Editing a nanobody against an XRE transcriptional regulator

The target is an XRE transcriptional regulator: MTLKDFRIISGIKAKKIAEILGISRAQLNNLEKGIYRLSKLKIEKLCEVYSVKEEDILQAWEESKDEQLRKRIK

The starting nanobody, numbered sequentially rather than by an antibody scheme: EVQLVESGGGLVQPGGSLTLSCAASGFTFSDLIMAWYRQAPGKKRELVAGISTSGSTYYMDSVKGRFTISRDNAKNSVYLQMNSLRAEDTAVYYCAALFDDDEKDNYWGQGTLVTVSS

A model of the two together, with the target as the first chain:
Amino acid sequence: MTLKDFRIISGIKAKKIAEILGISRAQLNNLEKGIYRLSKLKIEKLCEVYSVKEEDILQAWEESKDEQLRKRIK
Amino acid sequence: EVQLVESGGGLVQPGGSLTLSCAASGFTFSDLIMAWYRQAPGKKRELVAGISTSGSTYYMDSVKGRFTISRDNAKNSVYLQMNSLRAEDTAVYYCAALFDDDEKDNYWGQGTLVTVSS
């Protein structure tokens, strides 16, 4: 599951997640693509909001980066 | 329009198994995340398992190792294999198709009842 996948499955609107993280909607998009570093504070907030463990968020961020890399290579 | 039809629910003893199926129509199935939710009487609906467009899966802690979600894009279907069923698994189970669009509502099936009782 990517970070974007977890947001979709949570049912929470993208605008609301961006507000919770204190970033813009565009910054959220870049975060979910794995372009921006995922800070400890943001990891904690996402765990709480998505009701998942830190290891799930870290793996999702790595999968988000891998997905973007595969798109660029192909 | 979208239709989601769940099937496979029923009465089963503790420790038993059931396979739930969800047949989808009216949309490009491969483009959406699919999930199973459940709702017991007097409780809020909760996410049980999800499967992404790439086949990546997620499970709530209480069902990990017992339930398996899968999808068959050729048949426009999603499945939930439920093993080692417990009384607390008793609920109406709903299939959902989930959008990445703040302005669209997700699609829900009608639900299928699973009862785990001696």

All structures and binding outcomes here are computed predictions, with no experiment behind them.

The first design changes the binder's glycine 50 to valine and serine 56 to tryptophan, both in CDR2, and what the pair produces is weaker predicted binding. Gly50 only grazes the target's Ile9, while Ser56 rests against the target's Met1 and hydrogen bonds to its backbone. The edited binder cannot be placed reliably. Crowding is a plausible cause, but neither edit can be blamed alone. The starting sequence remains the working design.

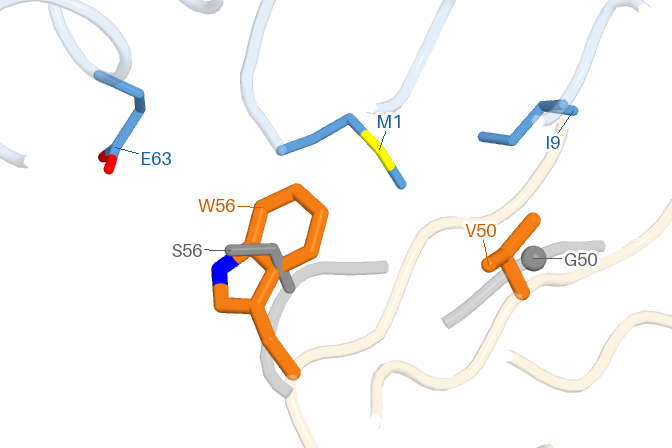
Glycine 50 to valine and serine 56 to tryptophan, with old side chains in gray, new ones in orange, and the target's Met1, Ile9 and Glu63 in blue. Throughout, dashed lines are the polar contacts of just the one model drawn; the text counts only contacts that most of the models share.

If leucine 98 in CDR3 changes to phenylalanine, engagement with the target is predicted to be greatly enhanced. Both side chains lie against the target's helical Ile8 and Ile9, and the broad ring probably covers this hydrophobic pair better. Elsewhere, the binder's Ser56 gains a hydrogen bond to the target's Glu63, and the target's Asp56 picks up packing from binder Tyr58 and a salt bridge from binder Lys64. The binder's Ser52 and Asp100 lose some packing. Phe98 joins the working design.

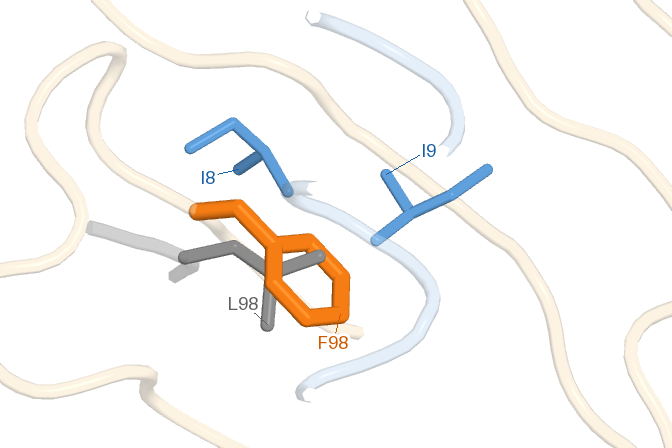
Leucine 98 to phenylalanine, beside the target's Ile8 and Ile9.

Checked in silico, phenylalanine 98 to glutamate looks like a major downgrade. No dependable pose emerges, so there are no new contacts to read. The ring had covered the target's Ile8 and Ile9, and a carboxylate there would presumably give up water without finding a polar partner. Phe98 stays.

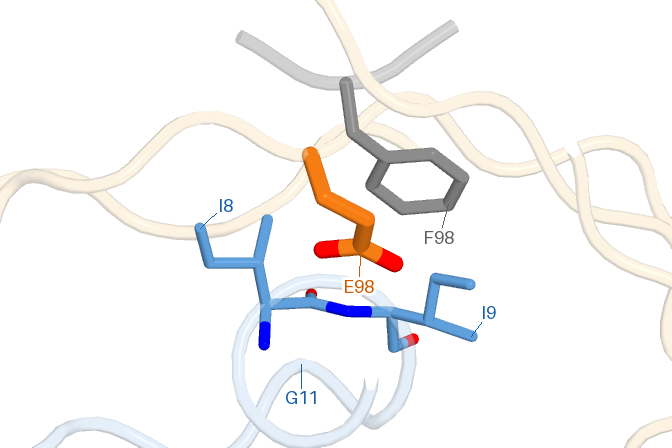
Phenylalanine 98 to glutamate, with the target's Ile8, Ile9 and Gly11.

In CDR2, tyrosine 58 to leucine produces much weaker predicted binding. The tyrosine spans the target's Met1, Phe6, Val52 and Asp56, whereas leucine reaches only Phe6. The hydrogen bond from binder Ser56 to target Glu63 also goes, as does the packing of binder Asp102 against target Ile8. Hydrophobicity alone seems insufficient for so wide a patch, and the edit is dropped.

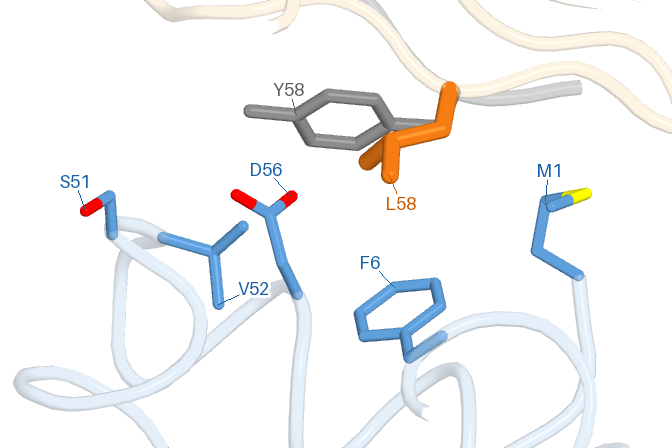
Tyrosine 58 to leucine, among the target's Met1, Phe6, Val52 and Asp56.

If the edit is instead tyrosine 58 to aspartate, binding is expected to be severely impaired. The complex cannot be modelled with confidence. A short acidic side chain would likely leave the target's Phe6 and Val52 uncovered while bringing negative charge toward its Asp56. The working design keeps Tyr58.

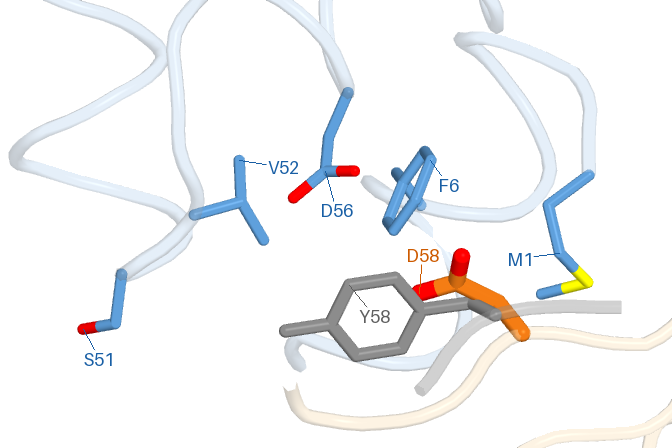
Tyrosine 58 to aspartate, with the target's Met1, Phe6, Val52 and Asp56.

Modelled on its own, glycine 50 to leucine looks like a large step down. The glycine now just brushes the target's Met1, and with leucine the binder finds no convincing placement. This echoes the design containing Val50 and suggests there is little room here. A residue that makes almost no contact can still matter by being small, and Gly50 stays.

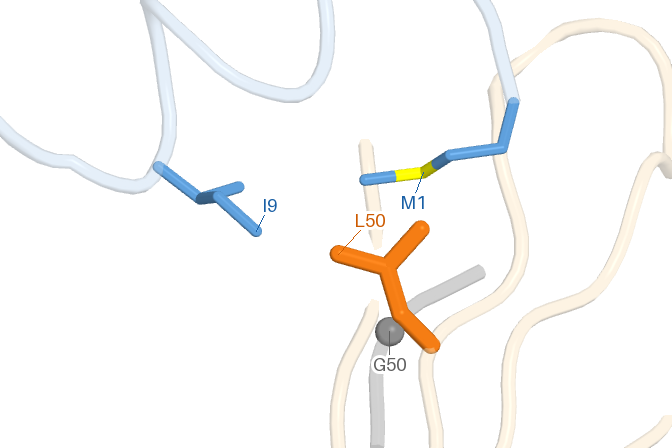
Glycine 50 to leucine, near the target's Met1 and Ile9.

What phenylalanine 98 to methionine produces is weaker computed binding. Methionine still meets the target's Ile8 and Ile9, although binder Asp102 loses its contact with Ile8. The chemistry remains hydrophobic, but a thin, flexible chain may fit that surface less snugly than a rigid ring. The edit is set aside.

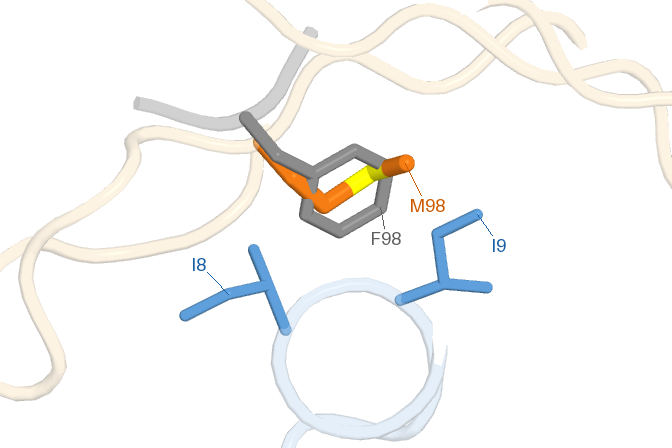
Phenylalanine 98 to methionine, against the target's Ile8 and Ile9.

If aspartate 102 in CDR3 changes to glutamate, engagement is predicted to improve. Both acids form a salt bridge with the target's Arg7 and hydrogen bond through their own backbone to its Lys13. Glutamate trades packing against target Ile8 for packing against Lys13, and adds a hydrogen bond to the backbone of target Ala14. The extra methylene apparently supplies useful reach while keeping the charge. Glu102 is carried forward with Phe98.

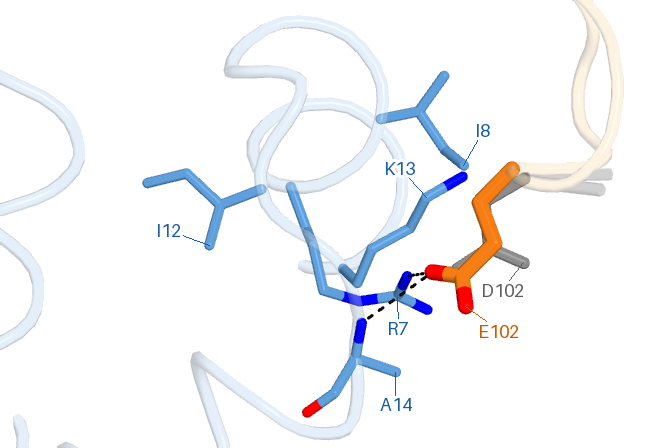
Aspartate 102 to glutamate, with the target's Arg7, Ile8, Lys13 and Ala14.

By computation, aspartate 100 to tryptophan, also in CDR3, is a downgrade. The aspartate forms a salt bridge with the target's Lys4, despite sitting near its similarly charged Asp5. Tryptophan merely skims target Lys4 and Ile8. The binder's Glu102 picks up a bridge to Lys4 but lets go of the target's Lys13 and Ala14, so removing one acid seems to draw its neighbor out of place. Asp100 is retained.

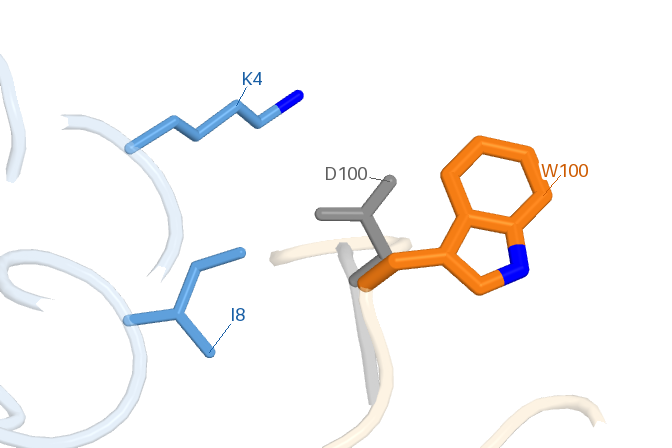
Aspartate 100 to tryptophan, near the target's Lys4 and Ile8.

Together, phenylalanine 98 to tyrosine and glutamate 102 to serine yield weaker predicted binding. Tyrosine contacts the target's Ile8 and Ile9, where the phenylalanine of the current working design contacts only Ile9. Serine holds nothing consistently, giving up glutamate's interactions with the target's Arg7, Lys13 and Ala14. That loss is a plausible cause, though a cost from the tyrosine hydroxyl cannot be separated from it. Neither edit is kept.

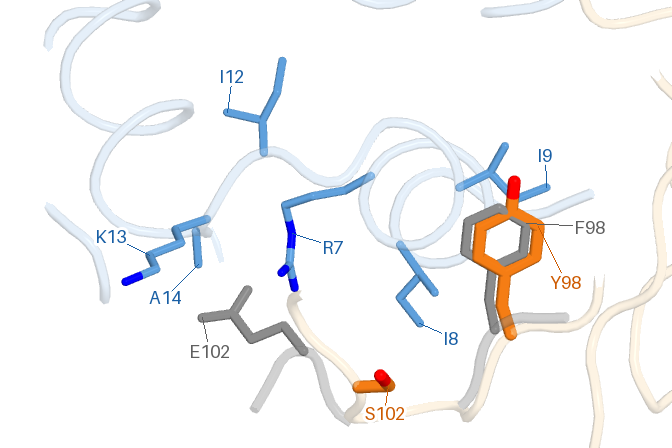
Phenylalanine 98 to tyrosine and glutamate 102 to serine, with the target's Arg7, Ile8, Ile9, Lys13 and Ala14.

If glutamate 102 changes to methionine, binding is expected to suffer. The salt bridge to the target's Arg7 and the hydrogen bonds to its Lys13 and Ala14 dwindle to glancing contacts. Since methionine has comparable length, the result suggests that reach is of little use without the carboxylate. Glu102 stays.

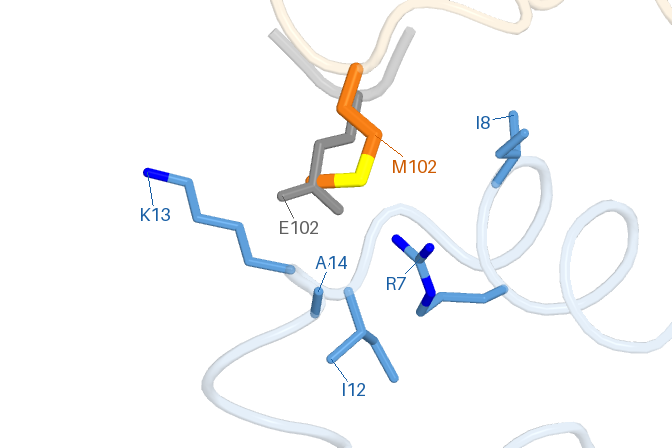
Glutamate 102 to methionine, beside the target's Arg7, Lys13 and Ala14.

Tested in silico, isoleucine 33 to valine with tyrosine 58 to tryptophan looks like a step down. In CDR1, the shorter valine keeps the target's Ile8 and Ile9 but no longer reaches its Asp5. Tryptophan retains tyrosine's packing partners and adds a hydrogen bond to target Asp56, while binder Asp100 moves clear of target Asp5 and onto Ile8. Much of this looks favorable, so the contacts do not readily explain the result. Both edits are dropped, with neither singled out.

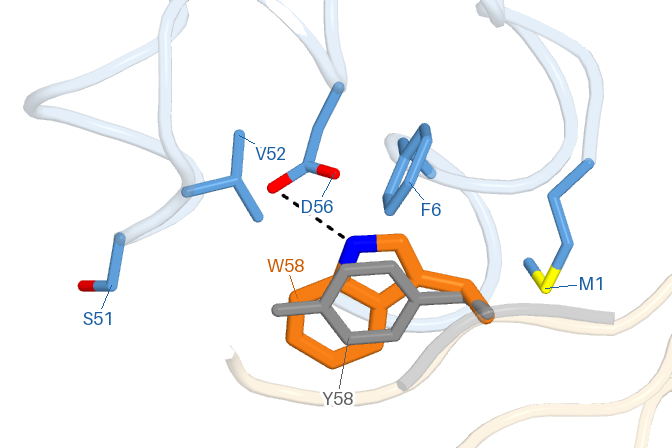
Tyrosine 58 to tryptophan, among the target's Met1, Phe6, Val52 and Asp56.

Returning phenylalanine 98 to leucine produces much weaker modelled binding. Locally little changes, since both touch the target's Ile9, and binder Asp100 again exchanges proximity to target Asp5 for packing against Ile8. Farther off, the framework's Lys64 loses salt bridges to the target's Glu55 and Asp56. The ring may therefore influence how the whole nanobody sits, and it remains in the working design.

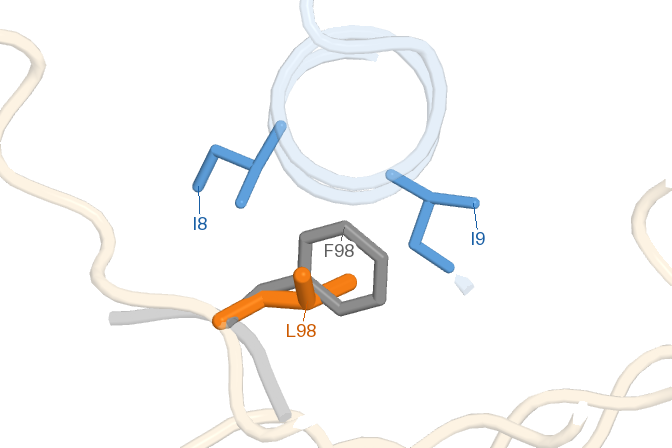
Phenylalanine 98 to leucine, beside the target's Ile8 and Ile9.

If tyrosine 58 changes to asparagine, engagement is predicted to fall sharply. Asparagine still touches the target's Met1 and Phe6 and hydrogen bonds to its Asp56, but the packing against Val52 and Asp56 is gone. A hydrogen bond appears to be poor compensation for the surface a ring covers. Tyr58 is retained.

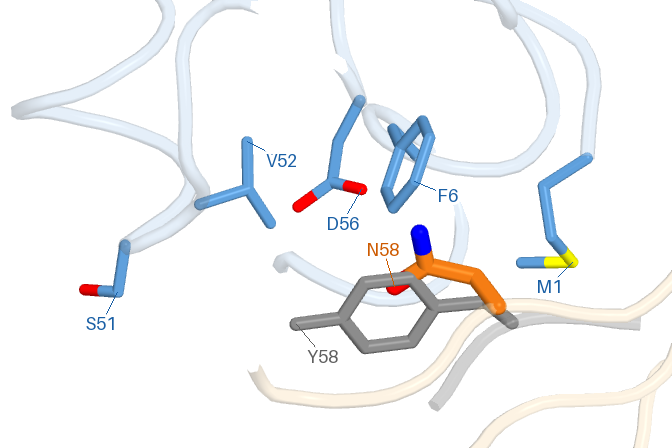
Tyrosine 58 to asparagine, with the target's Met1, Phe6, Val52 and Asp56.

In the model, glutamate 102 to phenylalanine comes out as a downgrade. The ring settles against the target's Gly11 and Ile12, abandoning the polar interactions with its Arg7, Lys13 and Ala14. Binder Asp100 gains packing on target Ile8 and leaves Asp5. As with methionine, nonpolar contact seems unable to replace an acid here, and the edit is discarded.

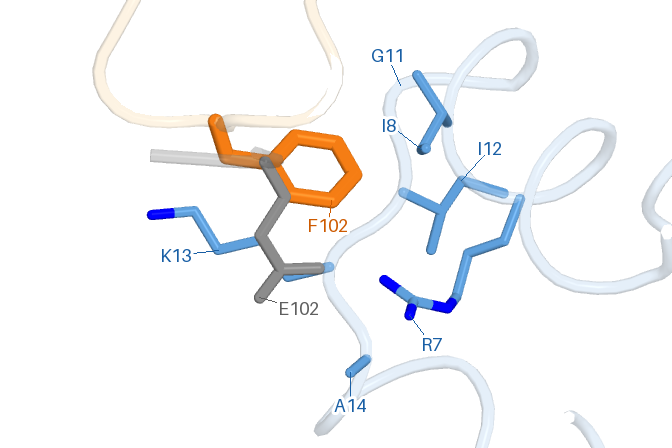
Glutamate 102 to phenylalanine, with the target's Arg7, Gly11, Ile12, Lys13 and Ala14.

What isoleucine 33 to proline and glutamate 102 to aspartate produce together is tighter predicted binding. Proline touches the same target residues as isoleucine: Asp5, Ile8 and Ile9. Aspartate gives up the target's Arg7 and Lys13, hydrogen bonds to the backbone of its Ala14 and Lys15, and leans on Lys15. Binder Ala35 now meets target Ile9, and Phe98 extends to target Ser10. Against that, Tyr58 loses target Met1, and binder Lys64 loses its salt bridges and approaches the target's positive Lys53.

The binder seems to have reseated, which may explain why aspartate does well here after being outdone by glutamate alongside Ile33. The gain belongs to the pair, and both edits enter the working design.

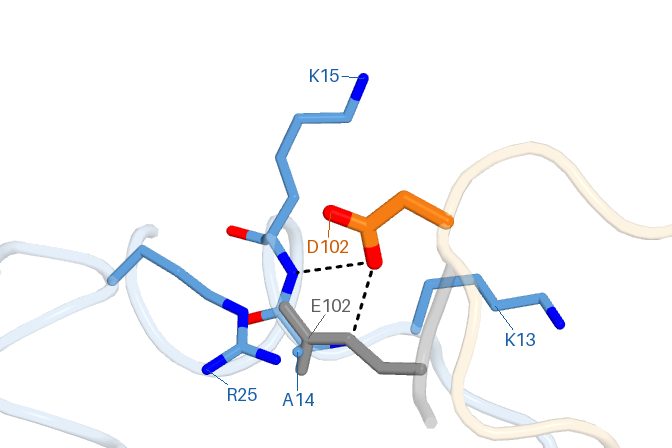
Glutamate 102 to aspartate, with the old binder laid onto the new pose, near the target's Lys13, Ala14, Lys15 and Arg25.

If serine 56 changes to threonine, binding is expected to be roughly preserved. Threonine keeps the hydrogen bond to the backbone of the target's Met1 but lacks the one to its Glu63, which suggests that the latter contributes little. With no clear gain, Ser56 stays.

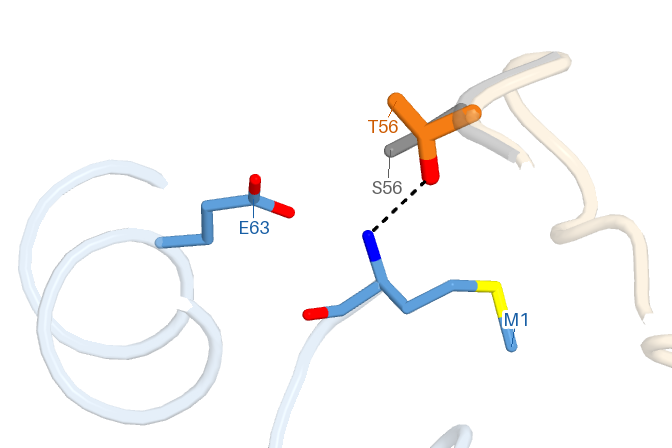
Serine 56 to threonine, with the target's Met1 and Glu63.

Checked computationally, phenylalanine 98 to arginine looks like a severe downgrade. Phenylalanine now covers the target from Ile8 through Gly11, while arginine keeps only Ile8 and Gly11. The rest of CDR3 changes partners too: Phe99 and Asp101 lose backbone hydrogen bonds to target Lys13, and Asp100 loses a salt bridge to target Arg25, although binder Asp102 and Asn106 gain contacts. Taken with the glutamate result, this suggests the patch tolerates neither charge. The edit is dropped.

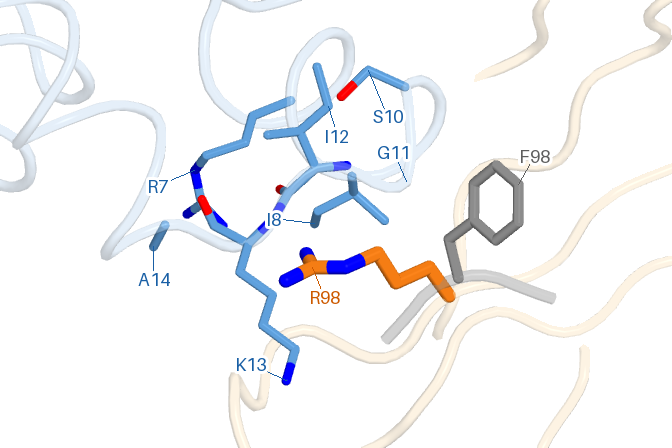
Phenylalanine 98 to arginine, with the target's Ile8, Ser10, Gly11 and Lys13.

The best design overall carries isoleucine 33 to proline and leucine 98 to phenylalanine, with position 102 back at its original aspartate. It is predicted to bind far better than the starting nanobody, and its interface is modelled with confidence.

Its sequence is: EVQLVESGGGLVQPGGSLTLSCAASGFTFSDLPMAWYRQAPGKKRELVAGISTSGSTYYMDSVKGRFTISRDNAKNSVYLQMNSLRAEDTAVYYCAAFFDDDEKDNYWGQGTLVTVSS

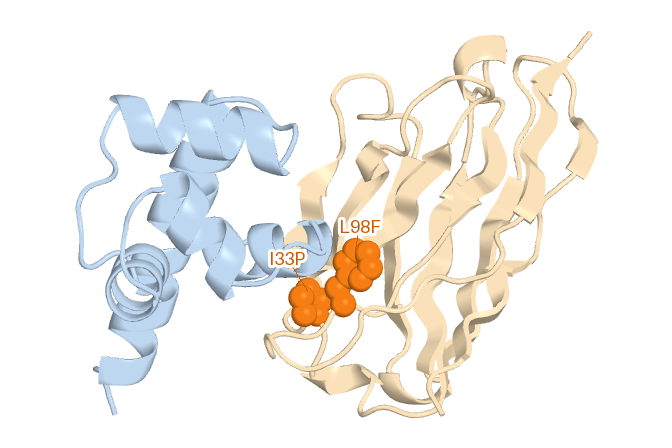
The whole final complex, with the target in pale blue, the binder in pale orange, and side chains that differ from the start as orange spheres.

The predictions favor a binder anchored by two aromatic rings. Phe98 covers the target's Ile8 and Ile9, supported by the binder's Pro33, Ala35 and Leu47, and by a hydrogen bond from its Tyr37 to the Ile9 backbone. Tyr58 spans the target's Phe6, Val52 and Asp56. Leucine, methionine and charged residues all do worse at binder position 98, and the smaller side chains tried at 58 do far worse. Tyr98 and Trp58 appear only in unsuccessful pairs, so their own merits remain open, just as Pro33 is supported only alongside Asp102.

Around that core, the predictions favor acids in CDR3. Asp100 pairs with the target's Lys4, Arg7 and Arg25, and position 102 reaches the target backbone around Ala14 with aspartate or glutamate, apparently depending on how the binder sits. In CDR2 they favor a small hydroxyl side chain at 56 and glycine at 50. The changes to avoid, by these predictions, are bulk at 50, hydrophobic replacements for the acids at 100 and 102, and the loss of either ring at 58 or 98.